Tuning a nanobody against Cas2

The target, the CRISPR-associated endoribonuclease Cas2 from Tepidiforma: MDERWYAIAYDIPDNRRREALATWLEGWGERVQRSVFEFQLRPSEFARMLAGIRARIDPAVDQVRVYHLGARGYRSIEVPAGPPARPRPRWFIV

The starting nanobody: QVQLVESGGGLVQPGRSLRLSCAASGYTISFYRMAWYRQAPGKQRELVASIWEFAGPRYADSVKGRFTISRDNGKNTVYLQMNSLKPEDTAVYYCNVGRYQYWGQGTQVTVSS

Predicted starting complex, target first:
Amino acid sequence: MDERWYAIAYDIPDNRRREALATWLEGWGERVQRSVFEFQLRPSEFARMLAGIRARIDPAVDQVRVYHLGARGYRSIEVPAGPPARPRPRWFIV
Amino acid sequence: QVQLVESGGGLVQPGRSLRLSCAASGYTISFYRMAWYRQAPGKQRELVASIWEFAGPRYADSVKGRFTISRDNGKNTVYLQMNSLKPEDTAVYYCNVGRYQYWGQGTQVTVSS
Repeated sequence: MDERWYAIAYDIPDNRRREALATWLEGWGERVQRSVFEFQLRPSEFARMLAGIRARIDPAVDQVRVYHLGARGYRSIEVPAGPPARPRPRWFIV
Repeated sequence: QVQLVESGGGLVQPGRSLRLSCAASGYTISFYRMAWYRQAPGKQRELVASIWEFAGPRYADSVKGRFTISRDNGKNTVYLQMNSLKPEDTAVYYCNVGRYQYWGQGTQVTVSS
């Protein structure tokens, strides 16, 4: 009930900053494309995540966009293409 | 080398509980999104629950209030406590690591009278 839905897309030229941001975002949400994440967060969690974004980017050259989705918007996301439907990955035995 | 070992599935009556486990090796789960998915016969695989390092856990509407995802970082294991099971919870349940796109083999849960 107090959770909100977000999408974040970014374009960060520097490899080290891009990897650092992606790692940060993986602690909060799901990577749905190389540079796109989706989140379901309480406002307090979102504020902490956003602070960490600001700490990891160079605002002079990096681009990050935060989209506030509604619950309807989130549930209505269409995925016409993505990884093909497939059998579940087999578990490796070492 | 990454391995996911699922366990805890079975046949149970409606209203009962089961606890699924996903033991991970070859990496530390505290830094990655871990999730449970399920797939019923003739249906698409659906997200059931997710747990992250920083964000609180999240649940599909159909299981909210009945299922609890948790993790034990000391055992490198993620759990799904399933209470008040219903026939519609019948499915193969899969553990997933989002960063590596690794899946377990699945464990069958059947809820039947």

The site centered on the target's helical residues Thr23, Trp24, Glu26, Gly27 and Trp28, continuing through Gly29 to the strand residues Glu30 and Arg31. Glu3, Gln40, Leu41, Glu45 and Pro87 lay nearby. Both chains are numbered sequentially, without an antibody numbering scheme, and every change was made in the nanobody.

All structures and binding outcomes here were computed, and none was measured experimentally. The starting design, which had no reliable docked position, served as the current lead at the outset.

1. Changing phenylalanine 54 to tyrosine in CDR2 left predicted binding about the same. Tyr54 rested against the target's Trp24, Gly27 and Trp28, with a backbone-to-backbone hydrogen bond to Gly27. The variant had a defined placement but no clear advantage, and was not kept.

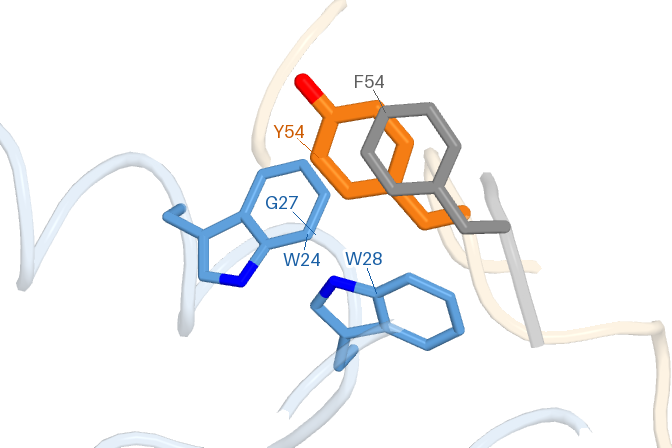
Phenylalanine 54 to tyrosine beside the target's Trp24, Gly27 and Trp28, with the old side chain gray, the new one orange and target residues blue. These views use one predicted model apiece and draw its polar contacts as dashes; the text counts only contacts that most of the models share.

2. Tryptophan 52 to phenylalanine, also in CDR2, was computed to be favorable. Phe52 lay across the target's Gly27, Trp28, Gly29 and Glu30. Glycines leave the backbone exposed, and the smaller ring may have fitted that surface more easily than an indole. This became the current lead.

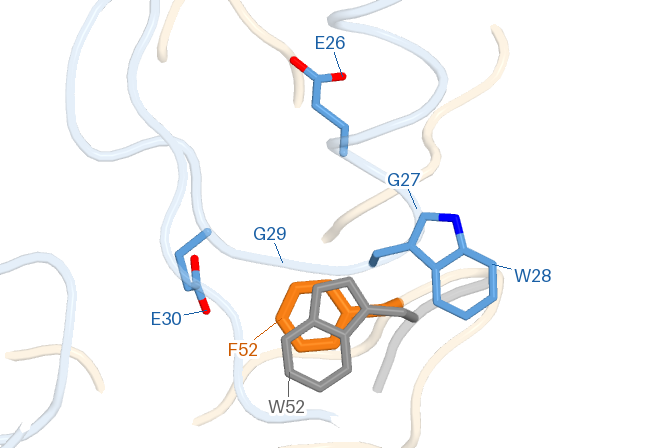
Tryptophan 52 to phenylalanine, with target residues Glu26 through Glu30.

3. With arginine 33 changed to proline in CDR1, predicted binding was far weaker. Arg33 had touched the target's Glu26 and formed a salt bridge with Glu30, whereas the variant could not be placed reliably. Proline removes the charge and constrains the backbone, and either could have mattered.

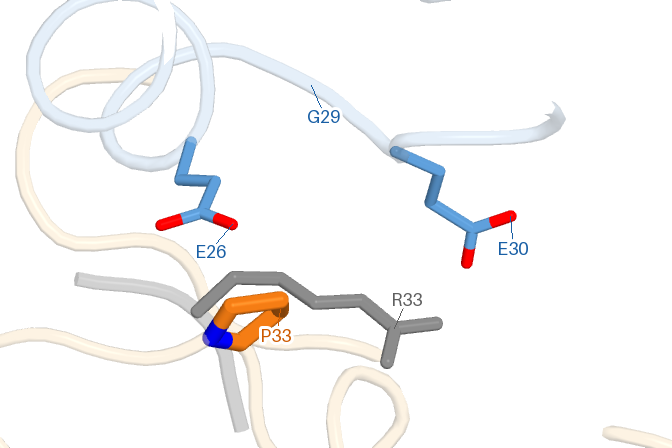
Arginine 33 to proline near the target's Glu26, Gly29 and Glu30.

4. Phenylalanine 52 to tyrosine was expected to reduce affinity. The ring's contacts along the target's Gly27 to Glu30 gave way to an uncertain placement. Tyrosine adds only a hydroxyl, which suggests little room there, or no partner for a polar tip.

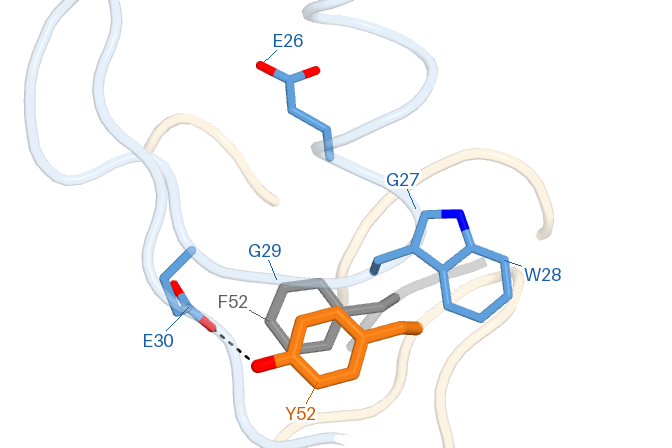
Phenylalanine 52 to tyrosine, with target residues Glu26 through Glu30.

5. Phenylalanine 54 to valine was computed to be strongly unfavorable. Phe54 had met the target's Trp24, Gly27 and Trp28 and made the backbone hydrogen bond to Gly27, but the variant found no dependable position. A short, branched side chain probably could not replace a ring against two tryptophans.

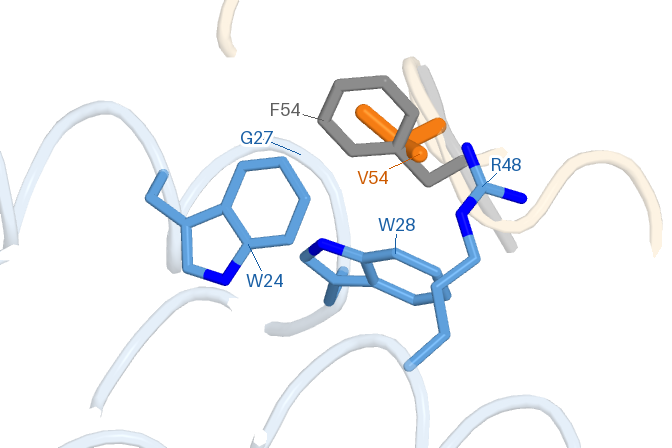
Phenylalanine 54 to valine near the target's Trp24, Gly27, Trp28 and Arg48.

6. Changing tyrosine 32 to histidine in CDR1 made predicted binding stronger. The nanobody shifted, and His32 kept tyrosine's contacts with the target's Thr23 and Glu26 while losing Gly27. Those contacts alone do not explain the gain. The variant became the current lead.

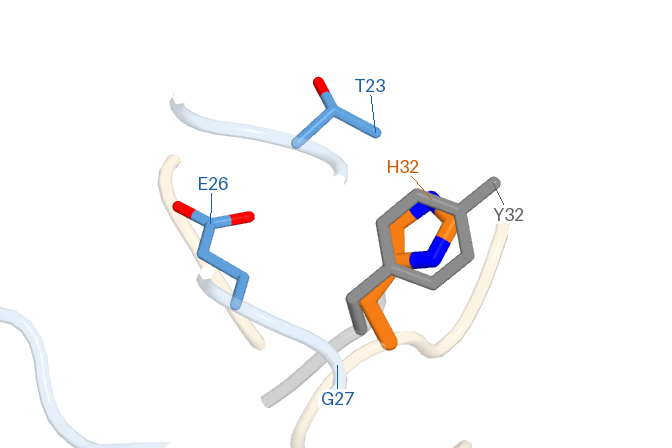
Tyrosine 32 to histidine beside the target's Thr23, Glu26 and Gly27.

7. Histidine 32 to aspartate, phenylalanine 52 to tryptophan and phenylalanine 54 to tyrosine were together expected to reduce affinity sharply. No convincing complex formed. Aspartate may have been repelled by the target's Glu26, and tryptophan undid the gain of trial 2, but their shares cannot be separated.

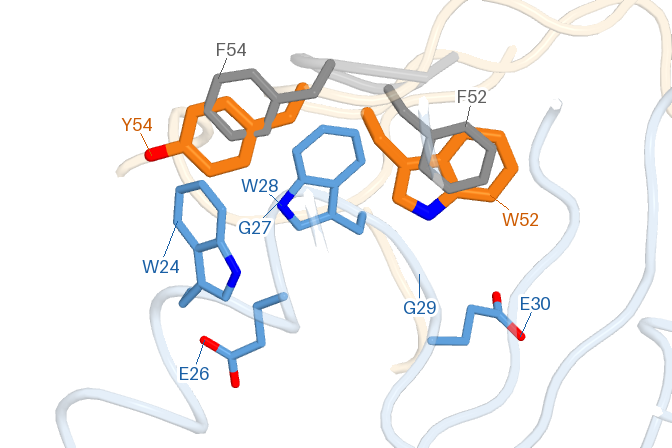
Phenylalanine 52 to tryptophan and phenylalanine 54 to tyrosine, with the target's Trp24 and Glu26 through Glu30.

8. This trial combined phenylalanine 54 to aspartate, arginine 58 to serine in CDR2 and arginine 99 to lysine in CDR3, and predicted binding was much weaker. Arg58 had touched the target's Gln40. Arg99 had formed a salt bridge with Glu19, hydrogen-bonded to Thr23 and touched Glu26. The variant lacked a reliable placement, plausibly in part because a carboxylate had replaced the ring at 54.

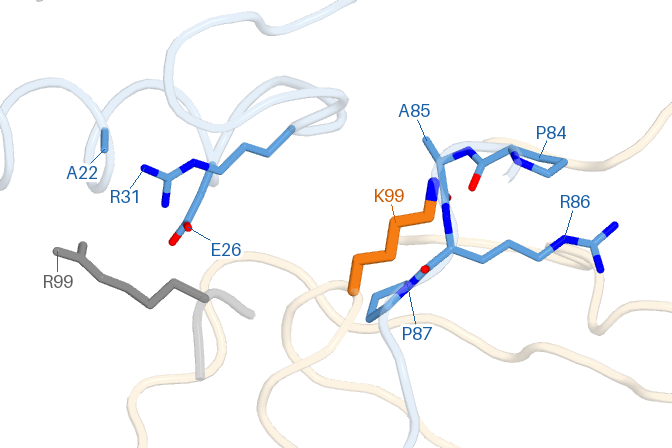
Arginine 99 to lysine, with the variant laid onto the earlier design's pose near the target's Ala22, Glu26, Arg31 and Pro87.

9. Alanine 55 to methionine in CDR2 was computed to be unfavorable. Met55 still touched the target's Trp28 and reached Leu41 and Glu45, but lost alanine's backbone hydrogen bond to Gly27. The nanobody moved, and its Arg99 lost the bonds to Glu19 and Thr23. The extra reach apparently came at the expense of the overall fit.

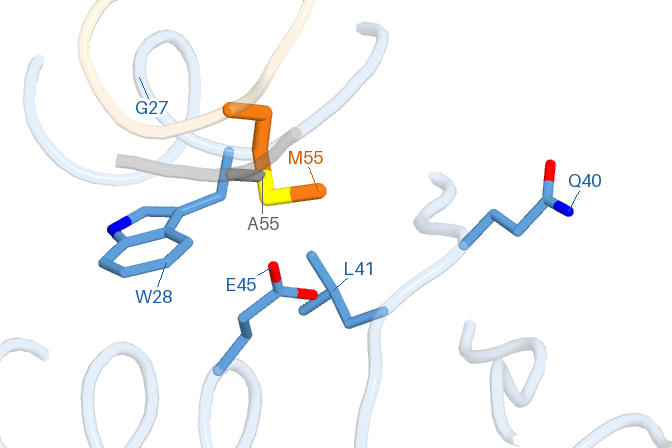
Alanine 55 to methionine near the target's Gly27, Trp28, Leu41 and Glu45.

10. Serine 50 to threonine, phenylalanine 52 to methionine and glycine 56 to serine, all in CDR2, made predicted binding far weaker. Thr50 lost serine's hydrogen bond to the target's Glu30, Met52 reached only Gly27 and Gly29, and Ser56 merely grazed Arg42 and Glu45. The nanobody shifted, gaining a hydrogen bond from His32 to Glu26 but losing Arg99's bonds to Glu19 and Thr23. The looser hold around Glu30 may have contributed.

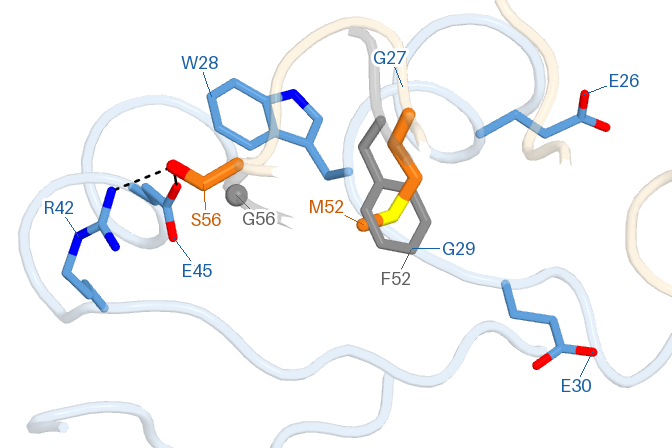
Phenylalanine 52 to methionine and glycine 56 to serine, with the target's Glu26 through Glu30, Arg42 and Glu45.

11. Glutamate 53 to lysine, phenylalanine 54 to tyrosine and arginine 58 to lysine, all in CDR2, were expected to enhance affinity. Residue 53 still only brushed the target's Gly27, and Tyr54 kept phenylalanine's contacts. Lys58 added a salt bridge with Glu3 and a hydrogen bond to the Gln40 backbone. As the nanobody shifted, His32 gained a hydrogen bond to the Thr23 backbone, while Arg99 lost its bond to Thr23 and met the target's Arg31. The added bonds and positive charge may have suited this glutamate-rich site, though no change was isolated. All three entered the current lead.

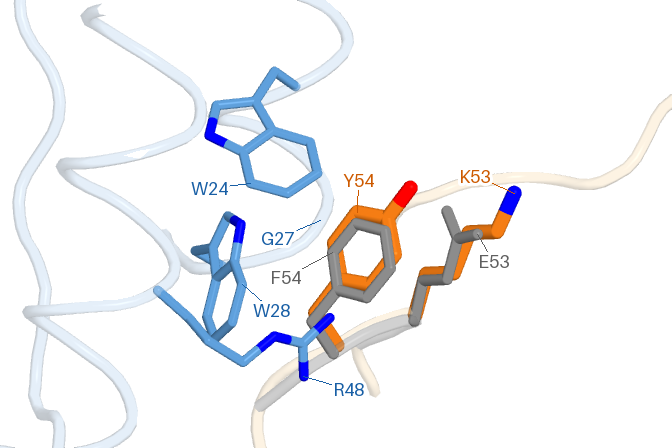
Phenylalanine 54 to tyrosine and glutamate 53 to lysine near the target's Trp24, Gly27, Trp28 and Arg48.

12. Histidine 32 to serine, tyrosine 54 to phenylalanine and lysine 58 to aspartate were computed to be highly unfavorable. In a shifted complex, Phe54 preserved the ring's contacts, but Ser32 lost the target's Thr23 and Gly27 and scarcely reached Glu26. Asp58 put a negative charge beside Glu3, turning a salt bridge into a likely repulsion.

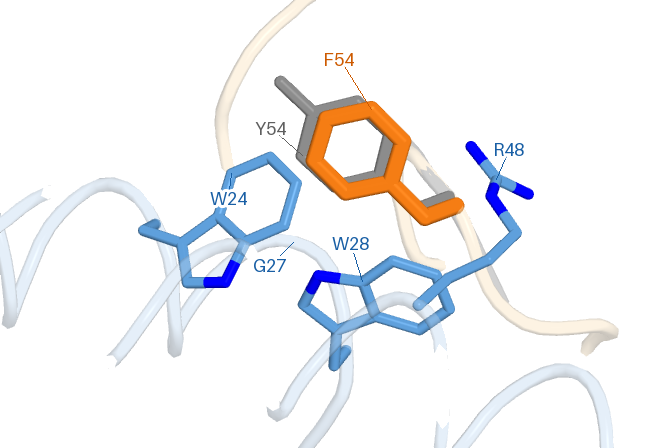
Tyrosine 54 to phenylalanine near the target's Trp24, Gly27, Trp28 and Arg48.

13. Histidine 32 to asparagine made no clear difference to predicted binding. Although the nanobody moved, Asn32 kept the hydrogen bond to the target's Thr23 backbone and the contact with Glu26. An amide apparently could stand in for the ring. The current lead stayed unchanged.

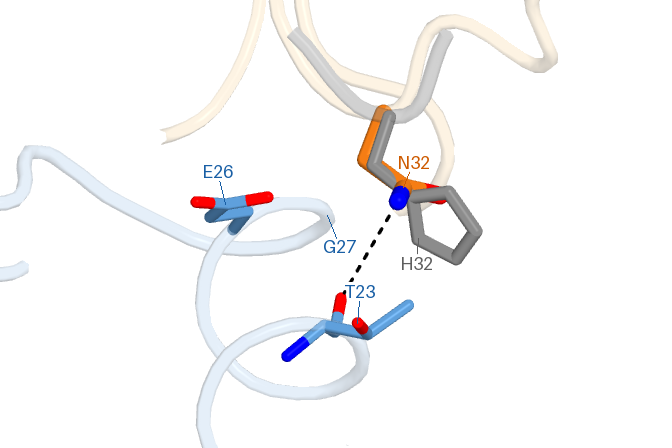
Histidine 32 to asparagine beside the target's Thr23, Glu26 and Gly27.

14. Combining histidine 32 to asparagine, phenylalanine 52 to tryptophan and tyrosine 54 to valine was expected to reduce affinity greatly. The nanobody could not be docked with confidence. Asparagine alone had just been tolerated, so suspicion falls on the two CDR2 residues, both of which had fared worse than phenylalanine before.

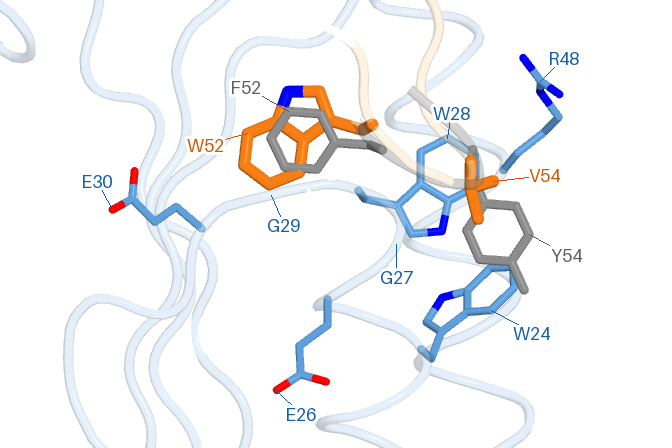
Phenylalanine 52 to tryptophan and tyrosine 54 to valine, with the target's Trp24, Glu26 through Glu30 and Arg48.

15. After histidine 32 to glycine, arginine 33 to lysine and alanine 55 to arginine, predicted binding was much weaker. Gly32 kept only a faint contact with the target's Glu26, while Lys33 preserved the Glu30 salt bridge. Arg55 lost the backbone bond to Gly27 and bonded to Glu3 and the Gln40 backbone. The nanobody shifted and its Lys58 lost the bond to Gln40, so the two long side chains may have competed.

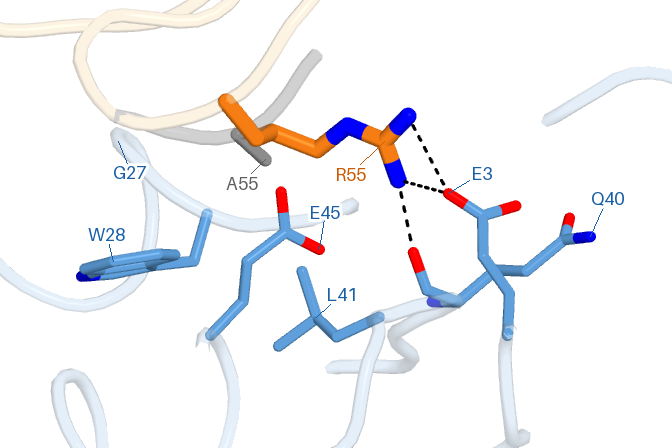
Alanine 55 to arginine near the target's Glu3, Trp28, Gln40 and Leu41.

16. Histidine 32 to asparagine, arginine 99 to serine and tyrosine 100 to asparagine in CDR3 were computed to be favorable. Ser99 gave up the salt bridge with the target's Glu19, but hydrogen-bonded to Glu26 and touched Arg31 without bringing a like charge. Asn32 touched only Glu26, Asn100 lost tyrosine's slight contacts with Arg31 and Arg34, and the nanobody's Ala55 lost its backbone bond to Gly27. Relief of repulsion at Arg31 is a plausible explanation, though untested alone. This became the current lead.

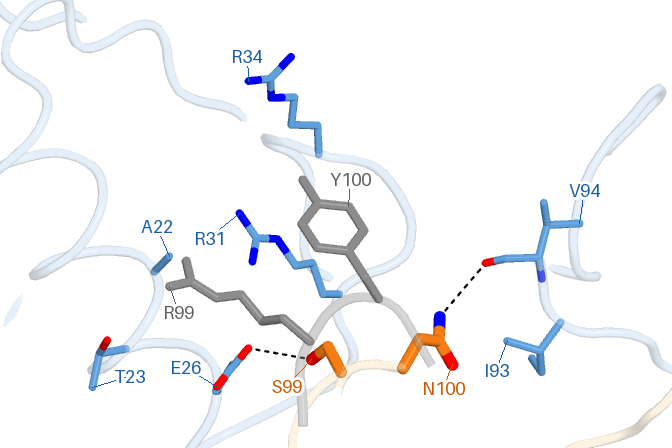
Arginine 99 to serine and tyrosine 100 to asparagine near the target's Thr23, Glu26, Arg31 and Arg34.

17. Serine 50 to threonine, glycine 56 to valine and asparagine 100 to lysine were expected to reduce affinity steeply. Thr50 again lost the hydrogen bond to the target's Glu30, and Lys100 found no steady partner. Val56 gained contacts with Arg42 and Glu45, and Lys53 bonded to the Gly27 backbone. However, the nanobody shifted and Ser99 lost both Glu26 and Arg31, so the gains seemingly did not cover the losses.

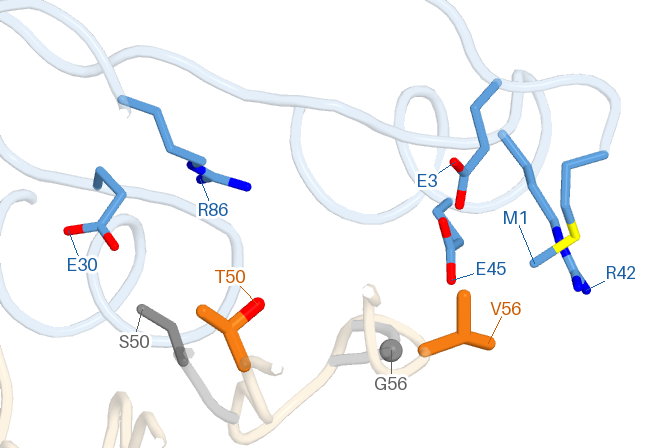
Glycine 56 to valine and serine 50 to threonine, with the target's Glu3, Glu30, Arg42 and Glu45.

18. Phenylalanine 52 to methionine made predicted binding far weaker. Met52 still touched the target's Gly27, Trp28 and Gly29 but lost Glu30. The nanobody shifted, bringing its framework residues Arg45 and Tyr94 against the target's Pro87. A flexible chain probably could not brace this surface as a flat ring did.

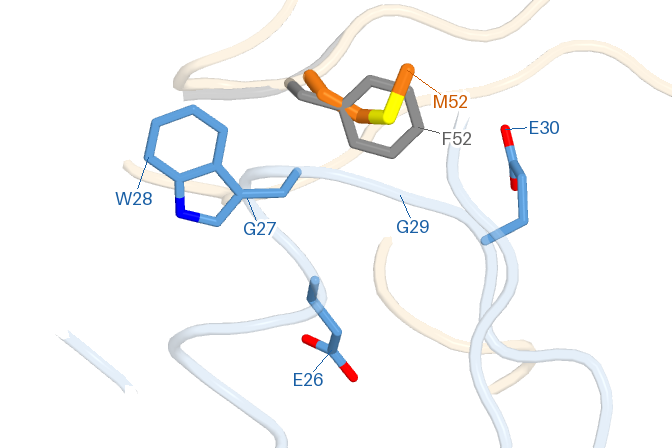
Phenylalanine 52 to methionine, with target residues Glu26 through Glu30.

The best design came from trial 16, with a confidently modelled interface and far stronger predicted binding than the start. It carried forward Asn32, Phe52, Lys53, Tyr54, Lys58, Ser99 and Asn100.

The final sequence: QVQLVESGGGLVQPGRSLRLSCAASGYTISFNRMAWYRQAPGKQRELVASIFKYAGPKYADSVKGRFTISRDNGKNTVYLQMNSLKPEDTAVYYCNVGSNQYWGQGTQVTVSS

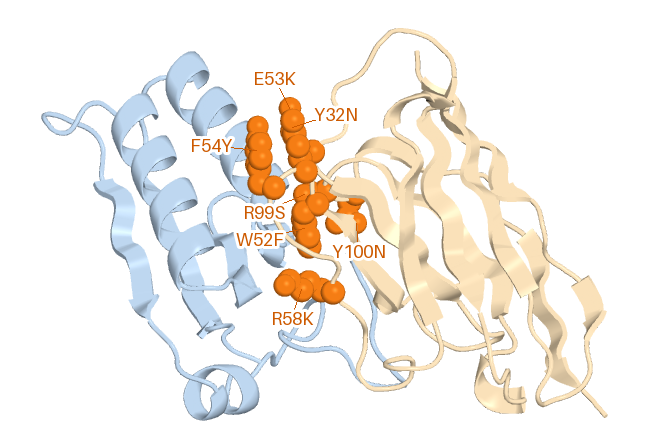
The whole final complex, with the target pale blue, the nanobody pale orange and side chains that differ from the start as orange spheres.

For this target, the predictions favor two aromatic rings in CDR2. Position 52 needs phenylalanine across the target's Gly27 to Glu30, as tryptophan, tyrosine and methionine all fared worse. Position 54 accepts phenylalanine or tyrosine against Trp24 and Trp28.

Around these rings, the favored design pairs Arg33 and Ser50 with the target's Glu30, Lys58 with Glu3 and Gln40, and a small, neutral Ser99 with Glu26 and Arg31. Histidine or asparagine suits position 32 beside Glu26, and alanine suits 55 beside Trp28. The evidence at 50, 58 and 99 comes only from combined changes.

The predictions argue against proline at 33, valine at 54 and long side chains at 55. More tentatively, they discourage aspartate at 32, 54 or 58, serine or glycine at 32, threonine at 50 and replacing Gly56. Extra contacts at the rim tended not to pay when the nanobody shifted and lost others.